# A nanobody against a plasmid maintenance system killer protein

The target was the plasmid maintenance system killer protein from endosymbiont GvMRE of Glomus versiforme, or possibly one domain of it: MTAKKLFKDKDTEKVWNRIFVKKWSPSLQKKAWEEMTTLFAFAANLNQLKTIFGTDLEKLKGRRQGQHSIRVNDQFRLCFIWETGKVYQVELVDYHKERK

The starting binder was a nanobody (VHH) of 121 residues: QVQLQESGGGLVQAGGSLRLSCTYSGQTSNLPGKGWFRQAPGKERETVATIANFNGRTQYADAVKGRFTISRDNAKDTVYLEMNSLKPEDTAVYYCASISLTTDNTQEYNWGQGTQVTVSS

The two are predicted to dock like this:
Amino acid sequence: MTAKKLFKDKDTEKVWNRIFVKKWSPSLQKKAWEEMTTLFAFAANLNQLKTIFGTDLEKLKGRRQGQHSIRVNDQFRLCFIWETGKVYQVELVDYHKERK
Amino acid sequence: QVQLQESGGGLVQAGGSLRLSCTYSGQTSNLPGKGWFRQAPGKERETVATIANFNGRTQYADAVKGRFTISRDNAKDTVYLEMNSLKPEDTAVYYCASISLTTDNTQEYNWGQGTQVTVSS
Repeated sequence: MTAKKLFKDKDTEKVWNRIFVKKWSPSLQKKAWEEMTTLFAFAANLNQLKTIFGTDLEKLKGRRQGQHSIRVNDQFRLCFIWETGKVYQVELVDYHKERK
Repeated sequence: QVQLQESGGGLVQAGGSLRLSCTYSGQTSNLPGKGWFRQAPGKERETVATIANFNGRTQYADAVKGRFTISRDNAKDTVYLEMNSLKPEDTAVYYCASISLTTDNTQEYNWGQGTQVTVSS
């Protein structure tokens, strides 16, 4: 069983802690922080997440089966695992670079 | 510490409308969530409507969709609940709440004292 970490990578963790990540634009990082804050605040119940995020929330398939994503903008998503009111493995992902 | 004060409750006939207001004071910055909950006698407190502070996203209980609207005025630190087409089933004490995050990134709710809404047939 893999360790249950909140963030998948250090760059996403830096965005959450308001530490600037050079490879990403300031506007992306601000928006990702806002969406992570919303995700954590409304994560107690999956139906609550589905309602608050609407069509921006998607259950993923293929290589990311078992994960969900939240659209941040046209290019980036926050991917994560939801289990029993807890969020894990949060990752800011360039979705244009990923094959579905 | 955040303090919450509700207003706007009262007695109204079925089919009528009310607007509830909630003013937030104290540590109001960076609150990720705000909302309205209600509790009828003998029942558990339930979600009515919530708003995500940073992106404006809203959530409604099924029972109130299409009849109630949550909105906010961040300049006044105020959240509103516009209640239309009220039914006797809407009778409850209405509470505003804030949703904050602990240092461990888990939810923490802060509650107002409540305002009574009574809908007569």

The site was a largely helical face of the target. The binder's CDR2 lay along target residues from W33 to D56, including the acidic E34 and E35 and the hydrophobic F42, I52 and F53. CDR1 rested on the target's T37 and A41, while CDR3 reached over its A41 and F42 toward F40 and W16. Numbering runs sequentially along each chain and follows no antibody scheme.

All structures and outcomes here were computed, with no affinity measurements behind them. Each variant was built on the best design so far, called the template, and compared with it. Substitutions always refer to binder positions.

## CDR1 and CDR2 on the helical face

The first variant, R to Y at position 57 in CDR2, ranked far worse than the starting design. The binder's R57 had formed salt bridges with the target's E35 and D56, packed against its I52 and F53, and hydrogen-bonded to the F53 backbone. The tyrosine variant could not be placed with confidence, so its contacts were unknown, but losing a positive charge beside acidic residues was a plausible cause.

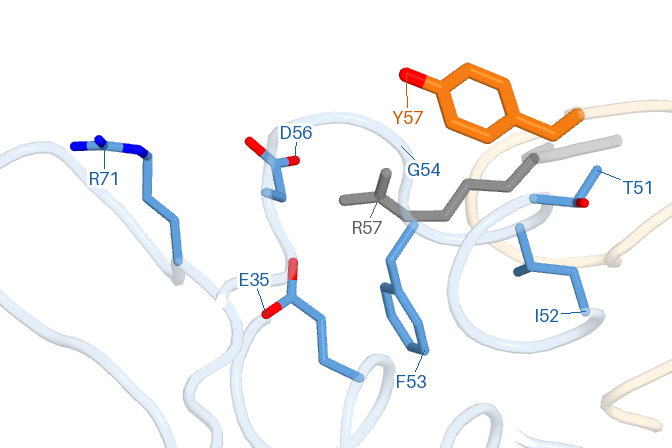
R to Y at position 57 near the target's E35, I52, F53 and D56, with the old side chain gray, the new one orange and target residues blue. In every panel, a dashed line is a polar contact in that particular model; the discussion ignores those that don't recur across predictions.

G to R at position 33 in CDR1 brought a large predicted loss. The glycine had only grazed the target's F42, and the model found no reliable binding mode for the arginine variant. A long, charged side chain probably could not fit so close to that aromatic ring.

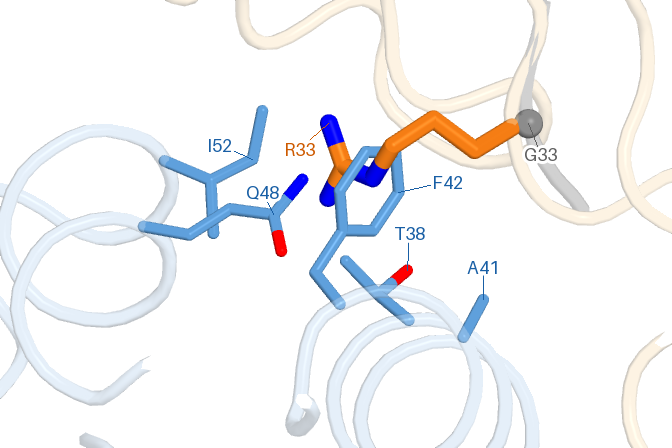
G to R at position 33, laid onto the earlier design's pose, with the target's T38, A41, F42, Q48 and I52.

With P to L at position 32, also in CDR1, the nanobody was much less likely to bind, by the model. Proline had sat on the target's T37 and A41, whereas leucine kept A41 and reached W16 and F40. The binder shifted, its A52 left the target's I52, and its R57 lost the bonds to D56 and the F53 backbone. The new hydrophobic contacts seemed to come at the cost of seating CDR2.

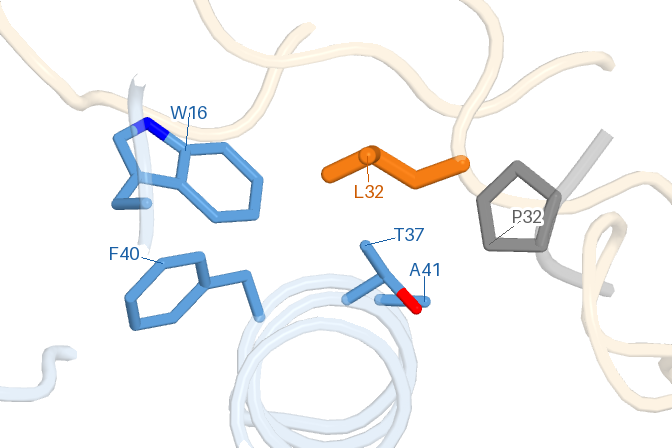
P to L at position 32, with the target's W16, T37, F40 and A41.

A variant combining R to I at position 57 with T to N at position 58 ranked worse. Isoleucine packed on the target's T51 and I52 but made none of arginine's polar bonds. Threonine had brushed those same target residues, while asparagine held no steady contact. The pose also moved, and the binder's I99 came off the target's A41. This variant alone could not apportion the loss between the substitutions.

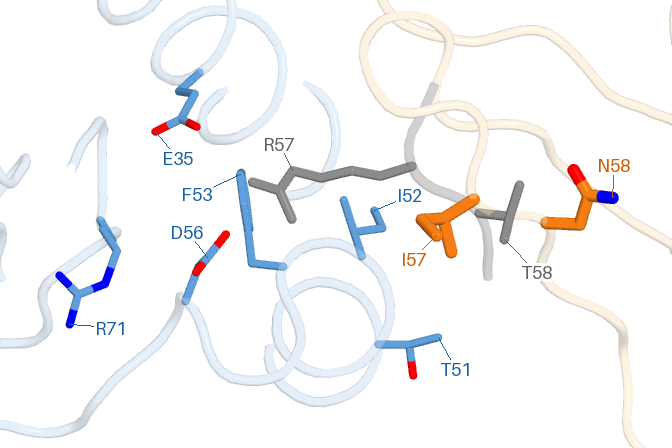
R to I at position 57 and T to N at position 58, with the target's E35, T51, I52, F53 and D56.

Pairing A to R at position 52 in CDR2 with I to V at position 99 in CDR3 gave a large predicted loss. Alanine had packed on the target's F42 and I52, and isoleucine on its A41 and F42. No dependable pose emerged for the variant. Arginine may have crowded this hydrophobic patch, though the shorter valine could also have contributed.

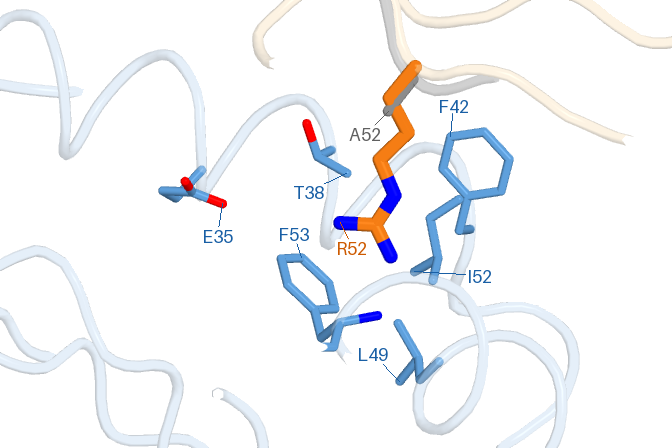
A to R at position 52, laid onto the earlier design's pose, with the target's E35, T38, F42, I52 and F53.

On its own, R to I at position 57 ranked worse. Of the arginine's target partners, isoleucine retained only I52, giving up E35, D56 and F53. This substitution was therefore enough to cause a loss without any change at position 58, suggesting that hydrophobic packing could not replace the polar bonds.

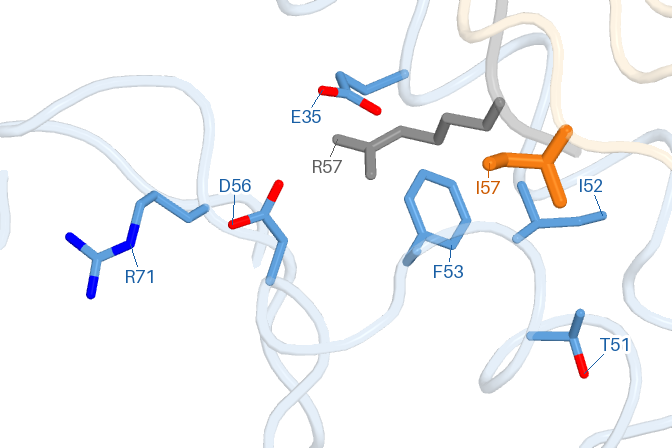
R to I at position 57, with the target's E35, I52, F53 and D56.

G to A at position 33, together with F to Y at position 54 in CDR2, produced a predicted gain and became the template. Alanine packed on the target's F42, which glycine had hardly reached, and tyrosine lay on the target's W33, E34 and T37 as phenylalanine had. Some packing was lost: binder A52 with target I52, binder I99 with target F42, and binder L101 with target A41. The added methyl may have filled a small gap, and the hydroxyl may have suited a partly polar surface, but neither substitution was tested alone.

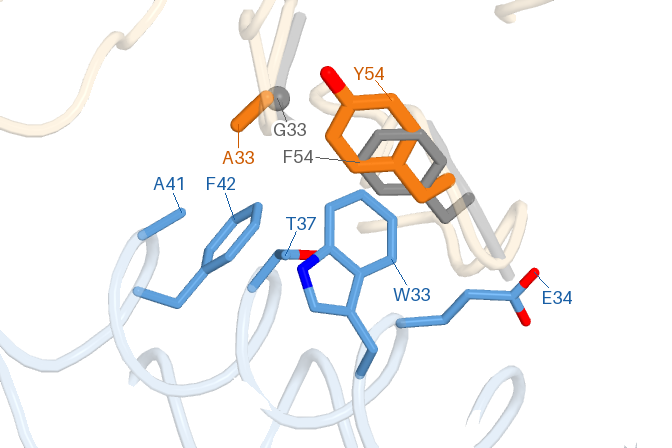
F to Y at position 54 and G to A at position 33, with the target's W33, E34, T37, A41 and F42.

N to T at position 55 in CDR2 ranked better and was carried forward. Asparagine had hydrogen-bonded to the target's E35 and T38. Threonine kept the bond to T38 and packed against E34 and E35. With a hydroxyl and a methyl on one short branch, it probably fitted the helix more closely while still satisfying a polar partner.

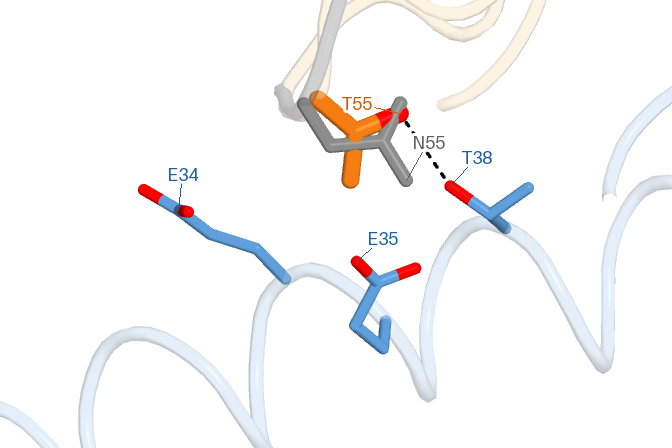
N to T at position 55, with the target's E34, E35 and T38.

## CDR3 and the patch around the target's F40

L to Q at position 101 made the design less likely to bind, by the model. In this template leucine packed on the target's F40. Glutamine touched both F40 and W16, and the binder's N105 gained a hydrogen bond to the backbone of the target's V87. The extra contacts did not account for the loss, which may have reflected the cost of burying a polar amide against aromatic rings.

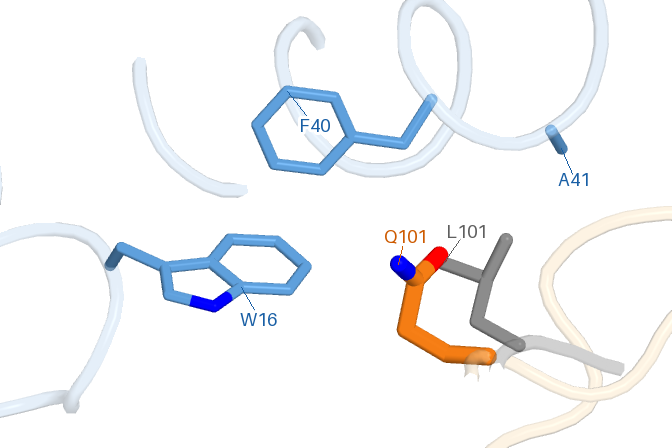
L to Q at position 101, with the target's W16, F40 and A41.

A predicted gain came from N to F at position 105, and this variant became the template. Asparagine had by then been resting on the target's F40, whereas phenylalanine covered L6, W16 and F40 together. A large nonpolar side chain was a natural match for that cluster, and probably shielded more of it from water.

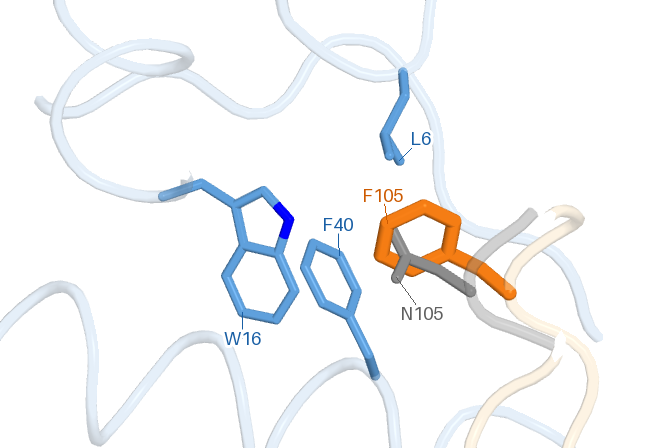
N to F at position 105, with the target's L6, W16 and F40.

## Around the target's F42 and its flanks

A to V at position 33 ranked far worse. Valine packed on the target's F42 just as alanine had, but the hydrogen bond from the binder's T106 to the target's K86 disappeared. The contacts hardly explained so large a drop. Taken with the arginine result, it suggested room for a methyl here and little more.

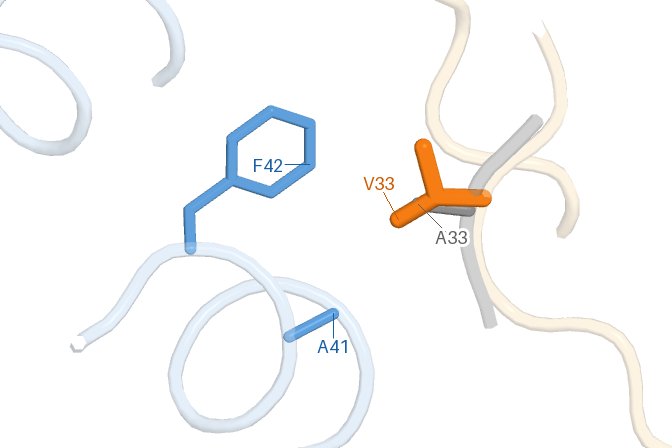
A to V at position 33, with the target's A41 and F42.

R to I at position 57, now made on the current template, gave a large predicted loss. Again isoleucine touched only the target's I52, leaving behind the salt bridges to E35 and D56 and the contacts with F53. The gains elsewhere had evidently not made the arginine dispensable.

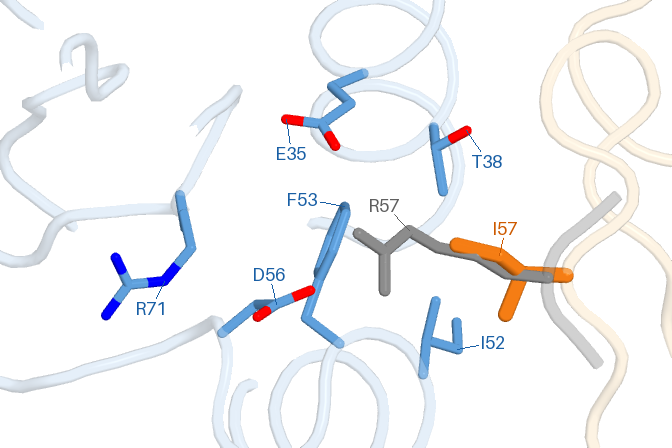
R to I at position 57, with the target's E35, T38, I52, F53 and D56.

L to I at position 31 in CDR1 left the ranking essentially unchanged, and the template kept its leucine. Neither side chain made lasting contact with the target, so exchanging these isomers had little to alter at the interface.

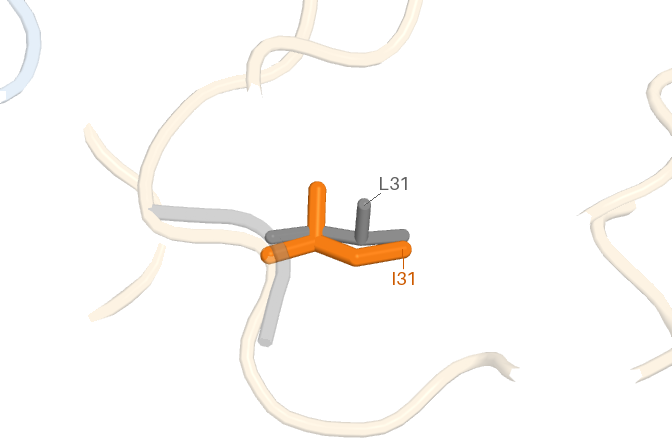
L to I at position 31, with no target residue close enough to be drawn.

With F to M at position 105, the design was about as likely to bind, by the model, and phenylalanine stayed. Methionine covered the same target residues, L6, W16 and F40. This suggested that the patch favored hydrophobic bulk without requiring an aromatic ring.

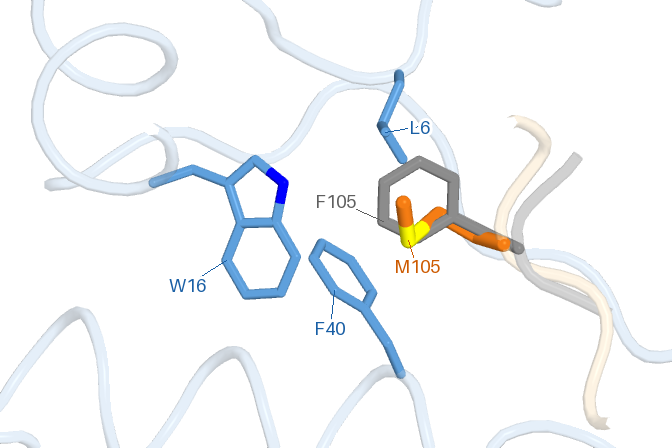
F to M at position 105, with the target's L6, W16 and F40.

A to W at position 52 ranked far worse. Alanine had packed on the target's T38 and F42, while tryptophan lay against its E34, T38 and I52 and hydrogen-bonded to T38. The binder moved to a different pose, in which its N30 bonded to target R18, its P32 met target W33, and its N53 backbone bonded to target E34. In exchange, P32 left the target's A41, and the binder's A33 and T50 both left F42. The indole apparently pushed the binder off the F42 patch, in keeping with the earlier variant that carried arginine here.

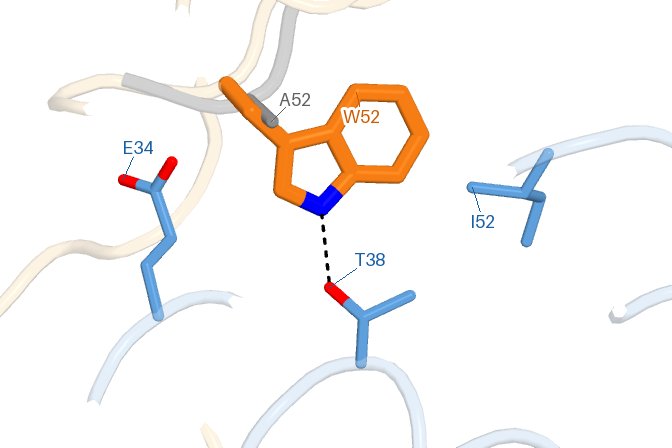
A to W at position 52, with the old binder laid onto the new pose and the target's E34, T38 and I52 drawn.

T to S at position 106 in CDR3 brought no clear predicted gain or loss and was not adopted. Both residues hydrogen-bonded to the target's K86. Serine preserved the hydroxyl, and threonine's methyl seemed to add little.

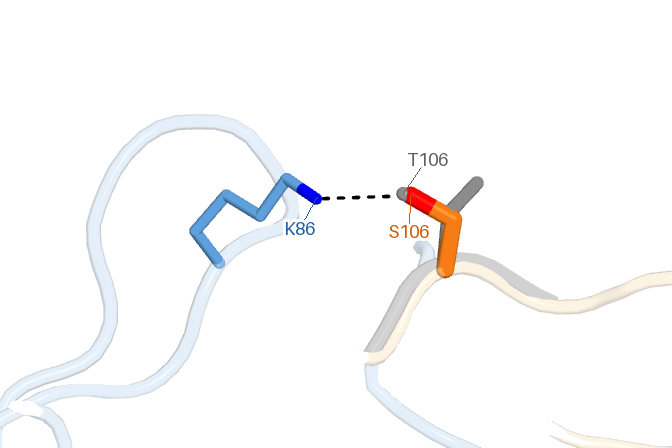
T to S at position 106, with the target's K86.

R to Y at position 57, made this time on the current template, ranked worse. Here tyrosine could be placed, hydrogen-bonding to the target's E35 and D56 and packing on its I52 and F53. It thus reached arginine's partners, but without the salt bridges or the bond to the F53 backbone. As with isoleucine, the missing charge and backbone bond were the likeliest explanation.

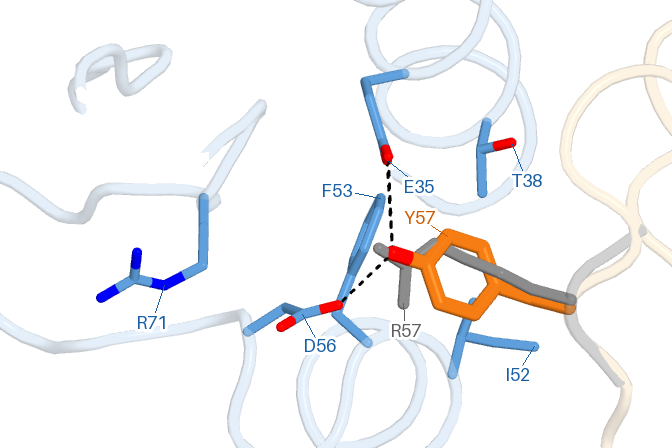
R to Y at position 57, with the target's E35, T38, I52, F53 and D56.

## The whole interface

The best design carried G to A at position 33, F to Y at position 54, N to T at position 55 and N to F at position 105. It ranked far better than the start, with a confidently predicted interface.

Its sequence was: QVQLQESGGGLVQAGGSLRLSCTYSGQTSNLPAKGWFRQAPGKERETVATIANYTGRTQYADAVKGRFTISRDNAKDTVYLEMNSLKPEDTAVYYCASISLTTDFTQEYNWGQGTQVTVSS

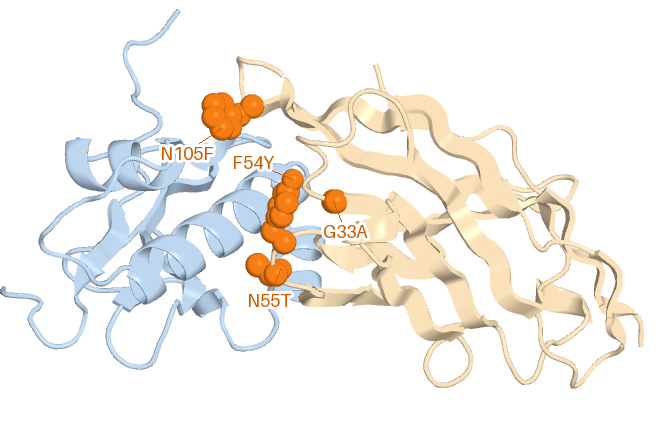
The final complex, with the target pale blue, the binder pale orange and the side chains that differ from the start as orange spheres.

The predictions favored small binder residues over the target's F42, with A33, T50 and A52 packing on the ring and P32 resting nearby on the target's T37 and A41. In CDR2 they favored arginine at position 57, which could pair with the target's E35 and D56 while lying along I52 and F53. Threonine at position 55 suited the target's E34, E35 and T38, and an aromatic residue at position 54 covered its W33, E34 and T37.

In CDR3, the model preferred leucine at position 101 and a large hydrophobe, phenylalanine or methionine, at position 105 against the target's L6, W16 and F40. Threonine or serine at position 106 served for the bond to the target's K86, and the binder's Q107 bonded to the backbone of its F40.

The substitutions to avoid, by these predictions, were neutral replacements for R57, polar amides at positions 101 and 105, leucine in place of P32, and anything bulkier than alanine at positions 33 and 52. New contacts did not pay when they came with a shift that disturbed the packing on the target's F42 or the bonds made by the binder's R57.